The target is a gamma-glutamylcyclotransferase AIG2-like domain-containing protein from Beggiatoa.

Target sequence: MKPQEYLFVYGTLLKNMQHAMHQPITRYAEFIDTAHFQGKLYEVNGYPCAIYSPLTSEHVFGELYCLHQAEELFLLLDDYEGCSQRFPTPTEYIRQKMPVFSTTGQGVLAWIYLYNWKIHGLQRIYSGNYLHFTHQQIAV

Starting minibinder sequence: MSEEEKKLKKIAKKILEFLKKEGLSPEEMVLKFQRLFFSEDSLEYKKKELGLDESQIIKLFEILNKFFEEEVKKEEEAK

Predicted structure:
Amino acid sequence: MKPQEYLFVYGTLLKNMQHAMHQPITRYAEFIDTAHFQGKLYEVNGYPCAIYSPLTSEHVFGELYCLHQAEELFLLLDDYEGCSQRFPTPTEYIRQKMPVFSTTGQGVLAWIYLYNWKIHGLQRIYSGNYLHFTHQQIAV
Amino acid sequence: MSEEEKKLKKIAKKILEFLKKEGLSPEEMVLKFQRLFFSEDSLEYKKKELGLDESQIIKLFEILNKFFEEEVKKEEEAK
Repeated sequence: MKPQEYLFVYGTLLKNMQHAMHQPITRYAEFIDTAHFQGKLYEVNGYPCAIYSPLTSEHVFGELYCLHQAEELFLLLDDYEGCSQRFPTPTEYIRQKMPVFSTTGQGVLAWIYLYNWKIHGLQRIYSGNYLHFTHQQIAV
Repeated sequence: MSEEEKKLKKIAKKILEFLKKEGLSPEEMVLKFQRLFFSEDSLEYKKKELGLDESQIIKLFEILNKFFEEEVKKEEEAK
């Protein structure tokens, strides 16, 4: 039996962003809770990108999913995120396990698409909340 | 300090000694730590050779993270 796999999303794949690629997530995974990752959030060309931060005060907020068909889902998502084998290395994003903490404070290792290029000059989203950031951009 | 915490801190010291041997800047060490610590091979080693469960692996990461947080704060103060 395969160990339990988790996915954390923080950007365009959030439920309320309503991107078409959220539908494979609902097909192959089950929502667990909102959660956070210790990191920094940036915006690049209209897309969110996150990196790990050693500063415990810095958080990226998102959604945690429990995967029941991880291989099927990752075939689709790796291609969407531009880190499947058809893309040249170093890819702009990479899929990596990191600690993610739910609202109960419980930590699990979850897969995350982290930014893999240099962040110099990118706009930082200090709230760590992409949905809120895009909502403010739209609501004016 | 608990016996579990003492064990994890001993393991963390060995990992830090390994990372420091490469002469990396604090930022380079943080990136290498992030990329290697949670790789599948490294997770398997921690589980099978060190006998750690997932919650202990996360605690070990937090111990190491505290070191990197202190180093980043020191660099900010030196500016």

All structures and effects described here are predictions from a structural model and have not been verified by experiment.

## Design 1: Arg35 to Glu

In the starting binder, Arg35 on helix 2 rests against the target's Ile94 and hydrogen bonds to its Asn116. With Glu in its place, the design is expected to be a stronger binder, and it becomes the reference.

Glu35 only grazes the target's Gln96, so new contacts at this position do not explain the gain. Nearby, the binder's Phe38 shifts toward Gln96 and its Leu43 settles against the target's Lys97. Replacing a positive charge with a negative one may suit the surroundings of that lysine.

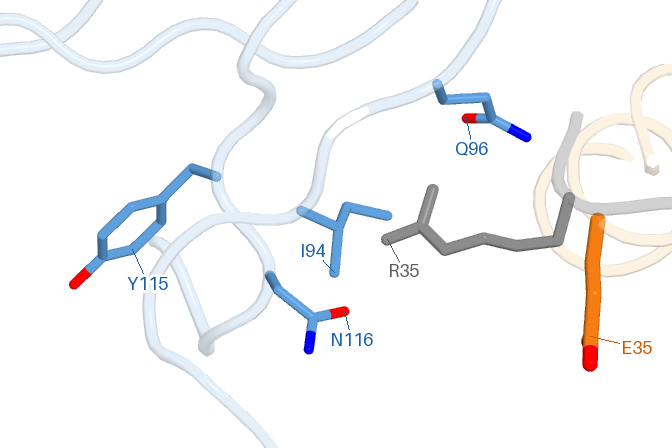
Arg35 to Glu near target Ile94, Gln96 and Asn116, with the old side chain gray, the new one orange and the target's residues blue. Throughout, dashed lines are the polar contacts of just the one model drawn; the discussion ignores those that don't recur across predictions.

## Design 2: Gln34 to Glu, Glu54 to Asp, Glu62 to Tyr

The binder's Gln34, on helix 2, lies against the target's Tyr52 and Met98 and hydrogen bonds to Gln96 through both side chain and backbone. On helix 4, Glu54 contacts the target's Val108 and Leu109, bonding to the latter's backbone, while Glu62 brushes Phe101. Together, the mutations are expected to make a much weaker binder.

Glu34 loses Met98 and the backbone bond, Asp54 keeps only its packing on Leu109, and Tyr62 finds no lasting partner. A charge beside Tyr52 may be costly, but the effects cannot be separated here.

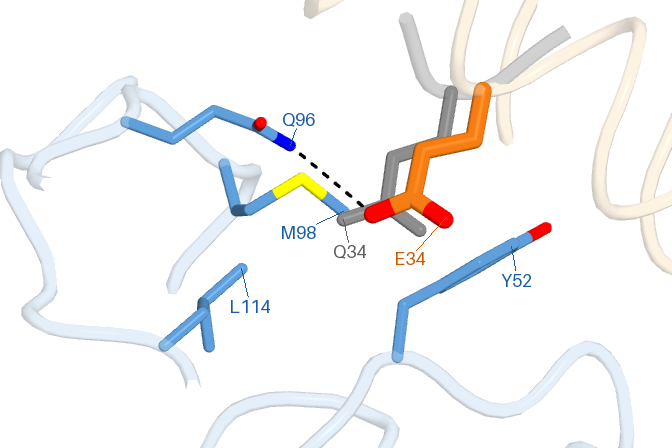
Gln34 to Glu, with target Tyr52, Gln96, Met98 and Leu114.

## Design 3: Gln34 to Ile

This mutation changes only the binder's Gln34, with its packing on target Tyr52 and Met98 and its hydrogen bonds to Gln96. A much weaker binder is expected.

Ile34 touches all the same target residues but forms no hydrogen bond. Nonpolar contact apparently cannot replace the pairing of glutamine with glutamine.

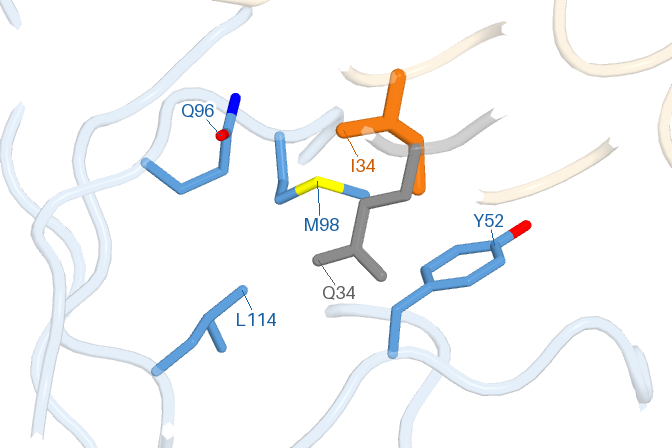
Gln34 to Ile, beside target Tyr52, Gln96 and Met98.

## Design 4: Gln34 to Tyr

Here a large aromatic residue with a hydroxyl replaces the binder's Gln34, the partner of target Tyr52, Gln96 and Met98. Relative to the reference, this design is expected to be a far weaker binder.

Tyr34 lies against Tyr52 and Met98 without bonding to Gln96, and the binder's Phe38 loses Met98. The site probably needs the amide's particular reach and geometry, which a hydroxyl on a rigid ring does not reproduce.

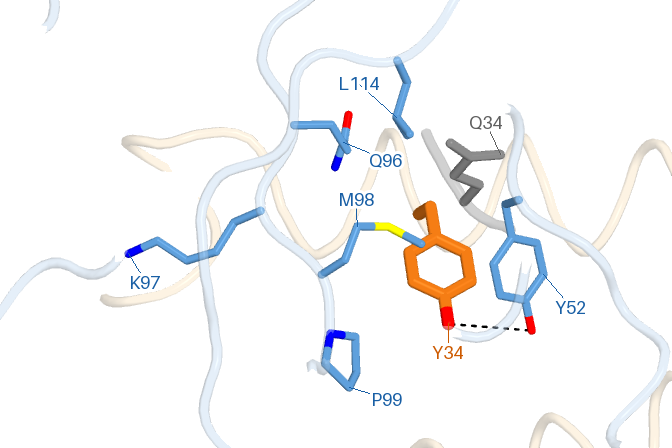
Gln34 to Tyr, among target residues including Tyr52, Gln96 and Met98.

## Design 5: Lys73 to His

Near the end of helix 4, the binder's Lys73 leans on Leu55 in a target loop. The His variant is expected to be a weaker binder.

His73 hardly reaches Leu55, and the other contacts are unchanged. Lysine's long hydrocarbon stem likely covers the leucine better than a shorter, polar ring can.

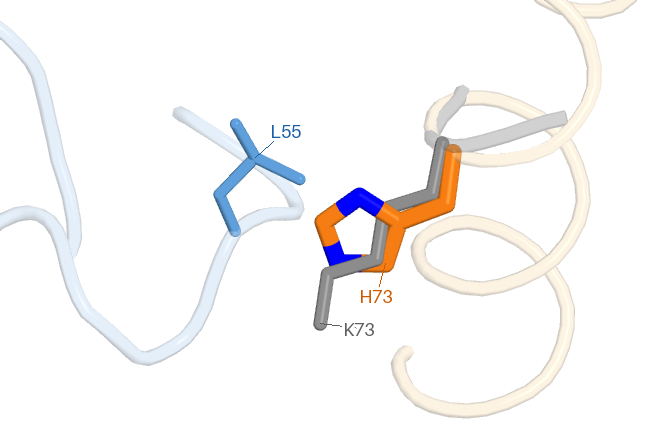
Lys73 to His, next to target Leu55.

## Design 6: Lys47 to His, Glu54 to Asp, Phe61 to Trp

Lys47, on the binder's helix 3, sits near the like charge of the target's Lys97. On helix 4, Glu54 contacts target Val108 and Leu109, and Phe61 lies against Tyr52 and Pro99. This combination is expected to be a stronger binder, and all three mutations pass into the new reference.

Trp61 keeps the phenylalanine's partners, extends to the target's Gln38 and Phe101, and hydrogen bonds to Tyr52, something its indole NH allows. His47 has no persistent target contact, which presumably relieves repulsion. Asp54 still touches Leu109 but gives up Val108 and the backbone bond. Broader packing and reduced repulsion are both plausible causes, and no mutation can be credited alone.

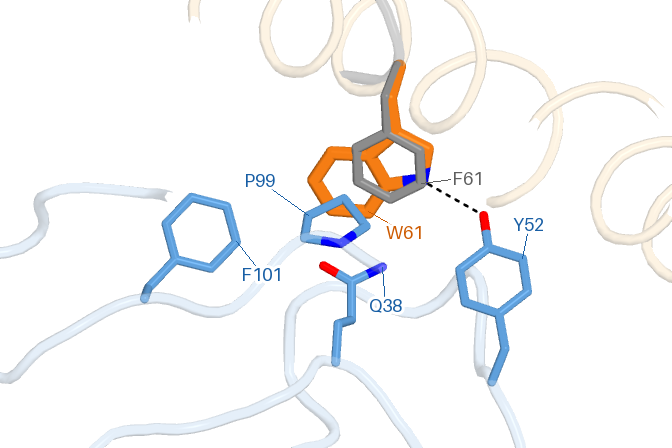
Phe61 to Trp, with target Gln38, Tyr52, Pro99 and Phe101.

## Design 7: Leu43 to Gln

The binder's Leu43, on helix 3, rests against the target's Lys97. Changing it to Gln gives what is expected to be a weaker binder.

Gln43 makes only glancing contact with target Lys97 and Leu109. Although lysine has a charged tip, the useful surface here is probably its nonpolar stem, which leucine matches better than an amide does.

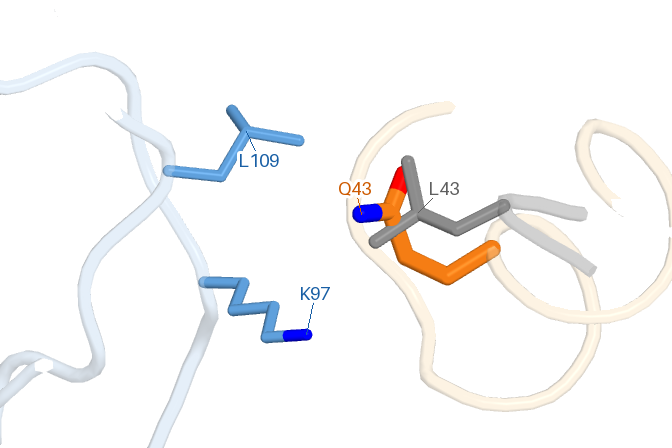
Leu43 to Gln, near target Lys97 and Leu109.

## Design 8: Asp54 to Met

In the reference, the binder's Asp54 touches the target's Leu109. With Met here, the design is expected to be neither a stronger nor a weaker binder, and Asp stays.

Met54 reaches target Val108 as well as Leu109, while the binder's Gln34 and Val72 lose contact with Met98 and Leu55, respectively. Since a small acid and a long nonpolar residue fare alike, the position seems tolerant.

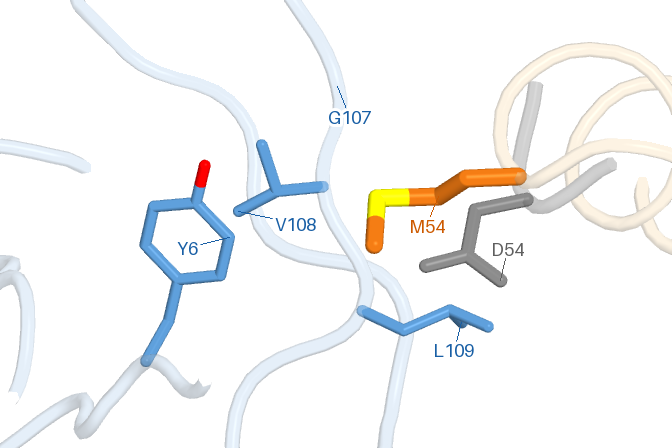
Asp54 to Met, beside target Gly107, Val108 and Leu109.

## Design 9: Phe38 to Ile

The ring of the binder's Phe38, on helix 2, spans Gln96, Met98 and Pro99 along a target strand. Ile at this position is expected to yield a much weaker binder.

Ile38 retains only Met98, and the binder's Gln34 loses its own contact with that methionine. Being hydrophobic is evidently not enough: a compact, branched side chain probably cannot cover the strand as a flat ring does.

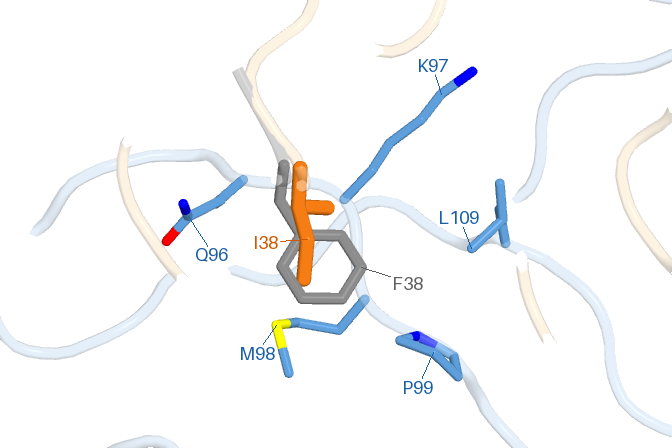
Phe38 to Ile, along the target stretch from Gln96 to Pro99.

## Design 10: Val30 to Ala

Val30, on the binder's helix 2, nestles against the target's Tyr52 and Pro54. Trimmed to Ala, it leaves a design that is expected to be a weaker binder.

Ala30 keeps Pro54 but loses Tyr52. Further along the helix, Gln34 loses its side-chain bond to target Gln96, and Phe38 slides toward Lys97 and Leu109. Valine's bulk may help hold this helix in position.

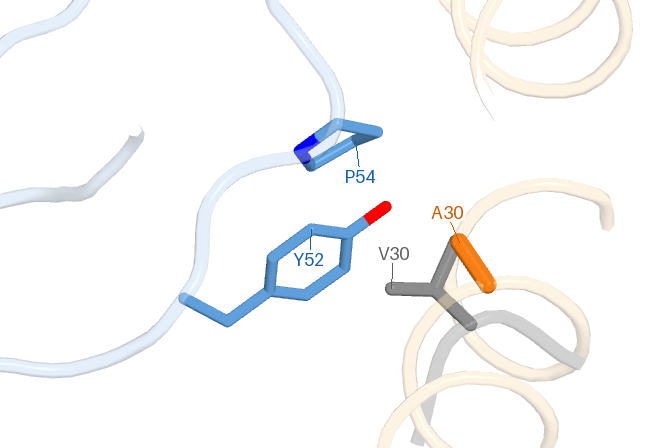
Val30 to Ala, with target Tyr52 and Pro54.

## Design 11: Asn65 to Gln

From helix 4, the binder's Asn65 hydrogen bonds to the target's Gln38, Tyr52 and the backbone of Pro54, and it also packs against that proline. The expectation for Gln, just one methylene longer, is a far weaker binder.

Gln65 makes none of these bonds, and the binder's Val72 and Lys73 lose target Leu55. The amide is the same, so length is the likely problem: it overshoots its partners and may push the helix off the loop.

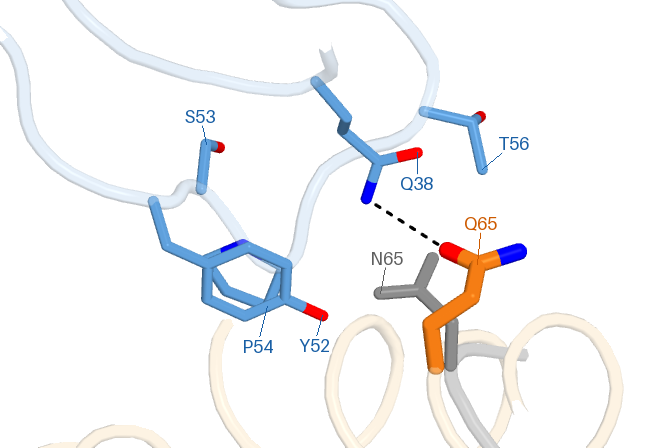
Asn65 to Gln, facing target Gln38, Tyr52, Pro54 and Thr56.

## Design 12: Glu69 to Leu

One helical turn on, the binder's Glu69 lies against target Leu55 and Thr56, accepting hydrogen bonds from the threonine's backbone and side chain. The Leu design is expected to be a much weaker binder than the reference.

Leu69 cannot make these bonds and only skims target Pro54 and Leu55. The binder's Asn65 also loses its bond to target Gln38. The carboxylate seems to fasten helix 4 to the loop, supporting the neighboring polar network.

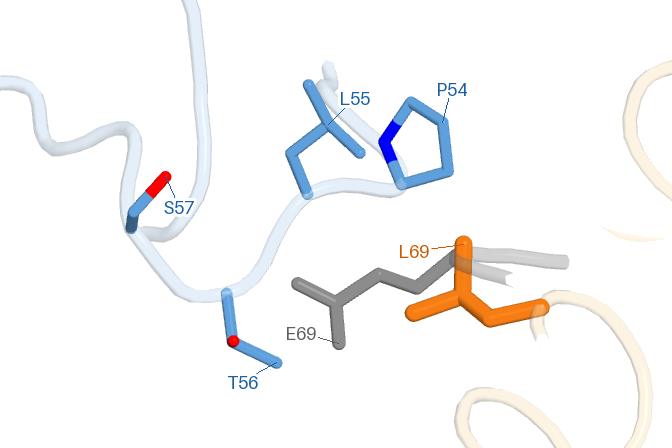
Glu69 to Leu, beside the target loop from Pro54 to Ser57.

## Design 13: Val30 to Thr, Phe38 to Leu, Asn65 to Glu

In the binder, Val30 contacts target Tyr52 and Pro54, Phe38 covers Gln96, Met98 and Pro99, and Asn65 bonds to Gln38, Tyr52 and the Pro54 backbone. A far weaker binder is expected when all three change.

Thr30 loses Pro54, whereas Leu38 keeps the ring's partners. Glu65 still bonds to target Gln38 and Tyr52, but a carboxylate has no hydrogen to offer the Pro54 carbonyl. The binder's Glu69 also loses the Thr56 backbone. A looser hold on the loop may explain the result, though the blame cannot be divided among the mutations.

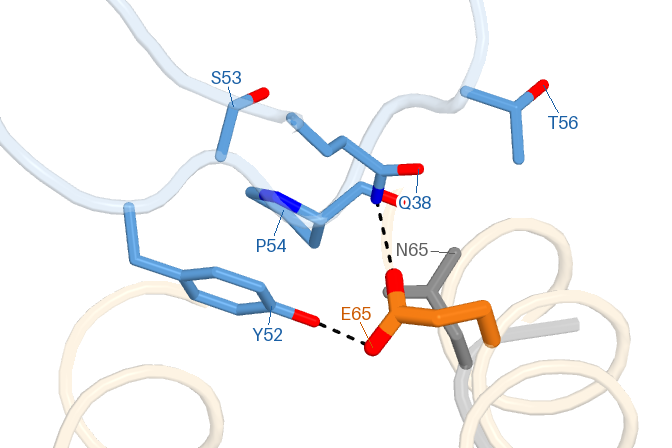
Asn65 to Glu, with target Gln38, Tyr52, Pro54 and Thr56.

## Design 14: Phe38 to Glu

An acid now replaces the binder's Phe38, whose ring covers target Gln96, Met98 and Pro99. This design is expected to be a much weaker binder.

Glu38 touches only Gln96. The binder's Gln34 loses Met98 and its backbone bond, and Trp61 loses its bond to Tyr52. As with Ile, incomplete coverage of the strand is the likely cause, perhaps compounded by a charge near nonpolar residues.

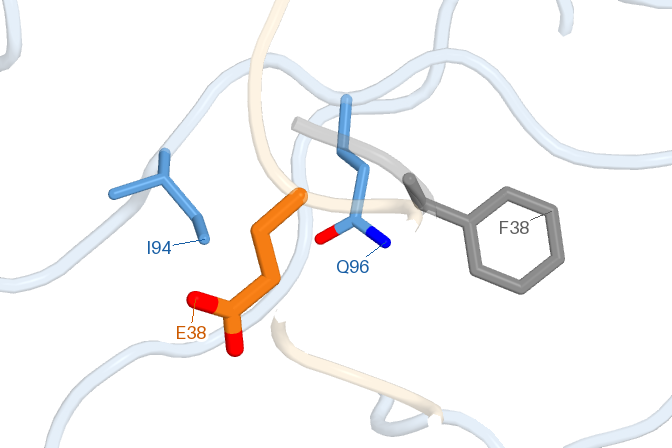
Phe38 to Glu near target Ile94 and Gln96, with the old binder laid onto the new pose.

## Design 15: Phe33 to Ala

Phe33, on the binder's helix 2, only brushes the target's Tyr52 in the reference. The Ala variant is expected to be about as strong a binder, so the reference is kept.

Ala33 has no stable target contact, suggesting that this ring adds little. The binder's Trp61 loses its packing on target Gln38, Pro99 and Phe101, while Phe38 gains Lys97 and Leu109, and Glu69 gains Pro54. These shifts may offset one another.

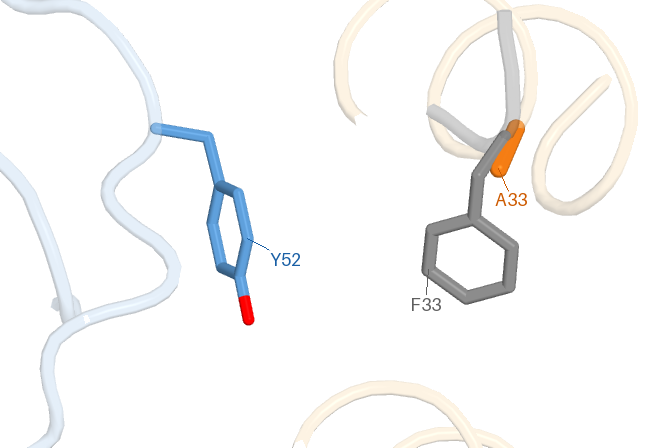
Phe33 to Ala, near target Tyr52.

## Design 16: Phe33 to Leu, Gln34 to Val, Trp61 to Leu

The binder's Phe33 grazes target Tyr52, and Gln34 packs against Tyr52 and Met98 while bonding to Gln96. Trp61 bonds to Tyr52 and spreads over Gln38, Pro99 and Phe101. With aliphatic residues at all three positions, the result is expected to be a far weaker binder.

Leu33 stays clear of the target, Val34 lacks the side-chain bond to Gln96, and Leu61 keeps only packing on Tyr52 and Pro99. The binder's Asn65 also loses its bonds to target Gln38 and Pro54. Given the tolerance for Ala at 33, the mutations at 34 and 61 are the likelier causes.

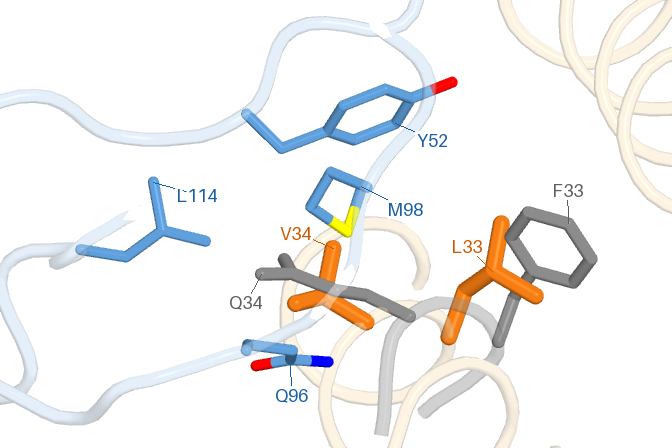
Gln34 to Val and Phe33 to Leu, with target Tyr52, Gln96 and Met98.

## What the predictions favor

The best design overall is design 6, which is expected to be a stronger binder than the starting protein. It carries Arg35 to Glu, Lys47 to His, Glu54 to Asp and Phe61 to Trp.

Final sequence: MSEEEKKLKKIAKKILEFLKKEGLSPEEMVLKFQELFFSEDSLEYKHKELGLDDSQIIKLWEILNKFFEEEVKKEEEAK

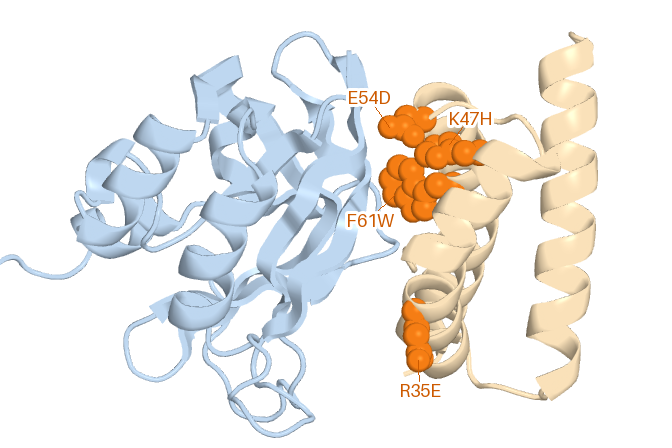
The final complex, with the target pale blue, the binder pale orange and the side chains that differ from the start as orange spheres.

The predictions favor a binder that combines precise hydrogen bonds with broad packing around the target's Tyr52. On the binder's helix 2, Gln34 pairs with target Gln96, Phe38 covers the strand through Met98 and Pro99, and Val30 fills the space by Tyr52 and Pro54. On helix 4, the short amide of Asn65 and the carboxylate of Glu69 grip target Gln38, Tyr52 and the loop from Pro54 to Thr56.

Around these anchors, the models prefer nonpolar surface from the binder's Leu43 against target Lys97, and from the stem of Lys73 against Leu55. Glu is favored over Arg at binder position 35. Trp61 and His47 are favored as part of a combination, while Ile58, which was never varied, packs against target Phe101 and Gly107 to Leu109. Binder positions 33 and 54 appear to leave room for choice.

The changes to avoid are replacing the amide at binder position 34, lengthening it at 65, removing the acid at 69, and reducing nonpolar coverage at 30, 38, 43 or 73. Positive charge near the target's Lys97 is probably best avoided too.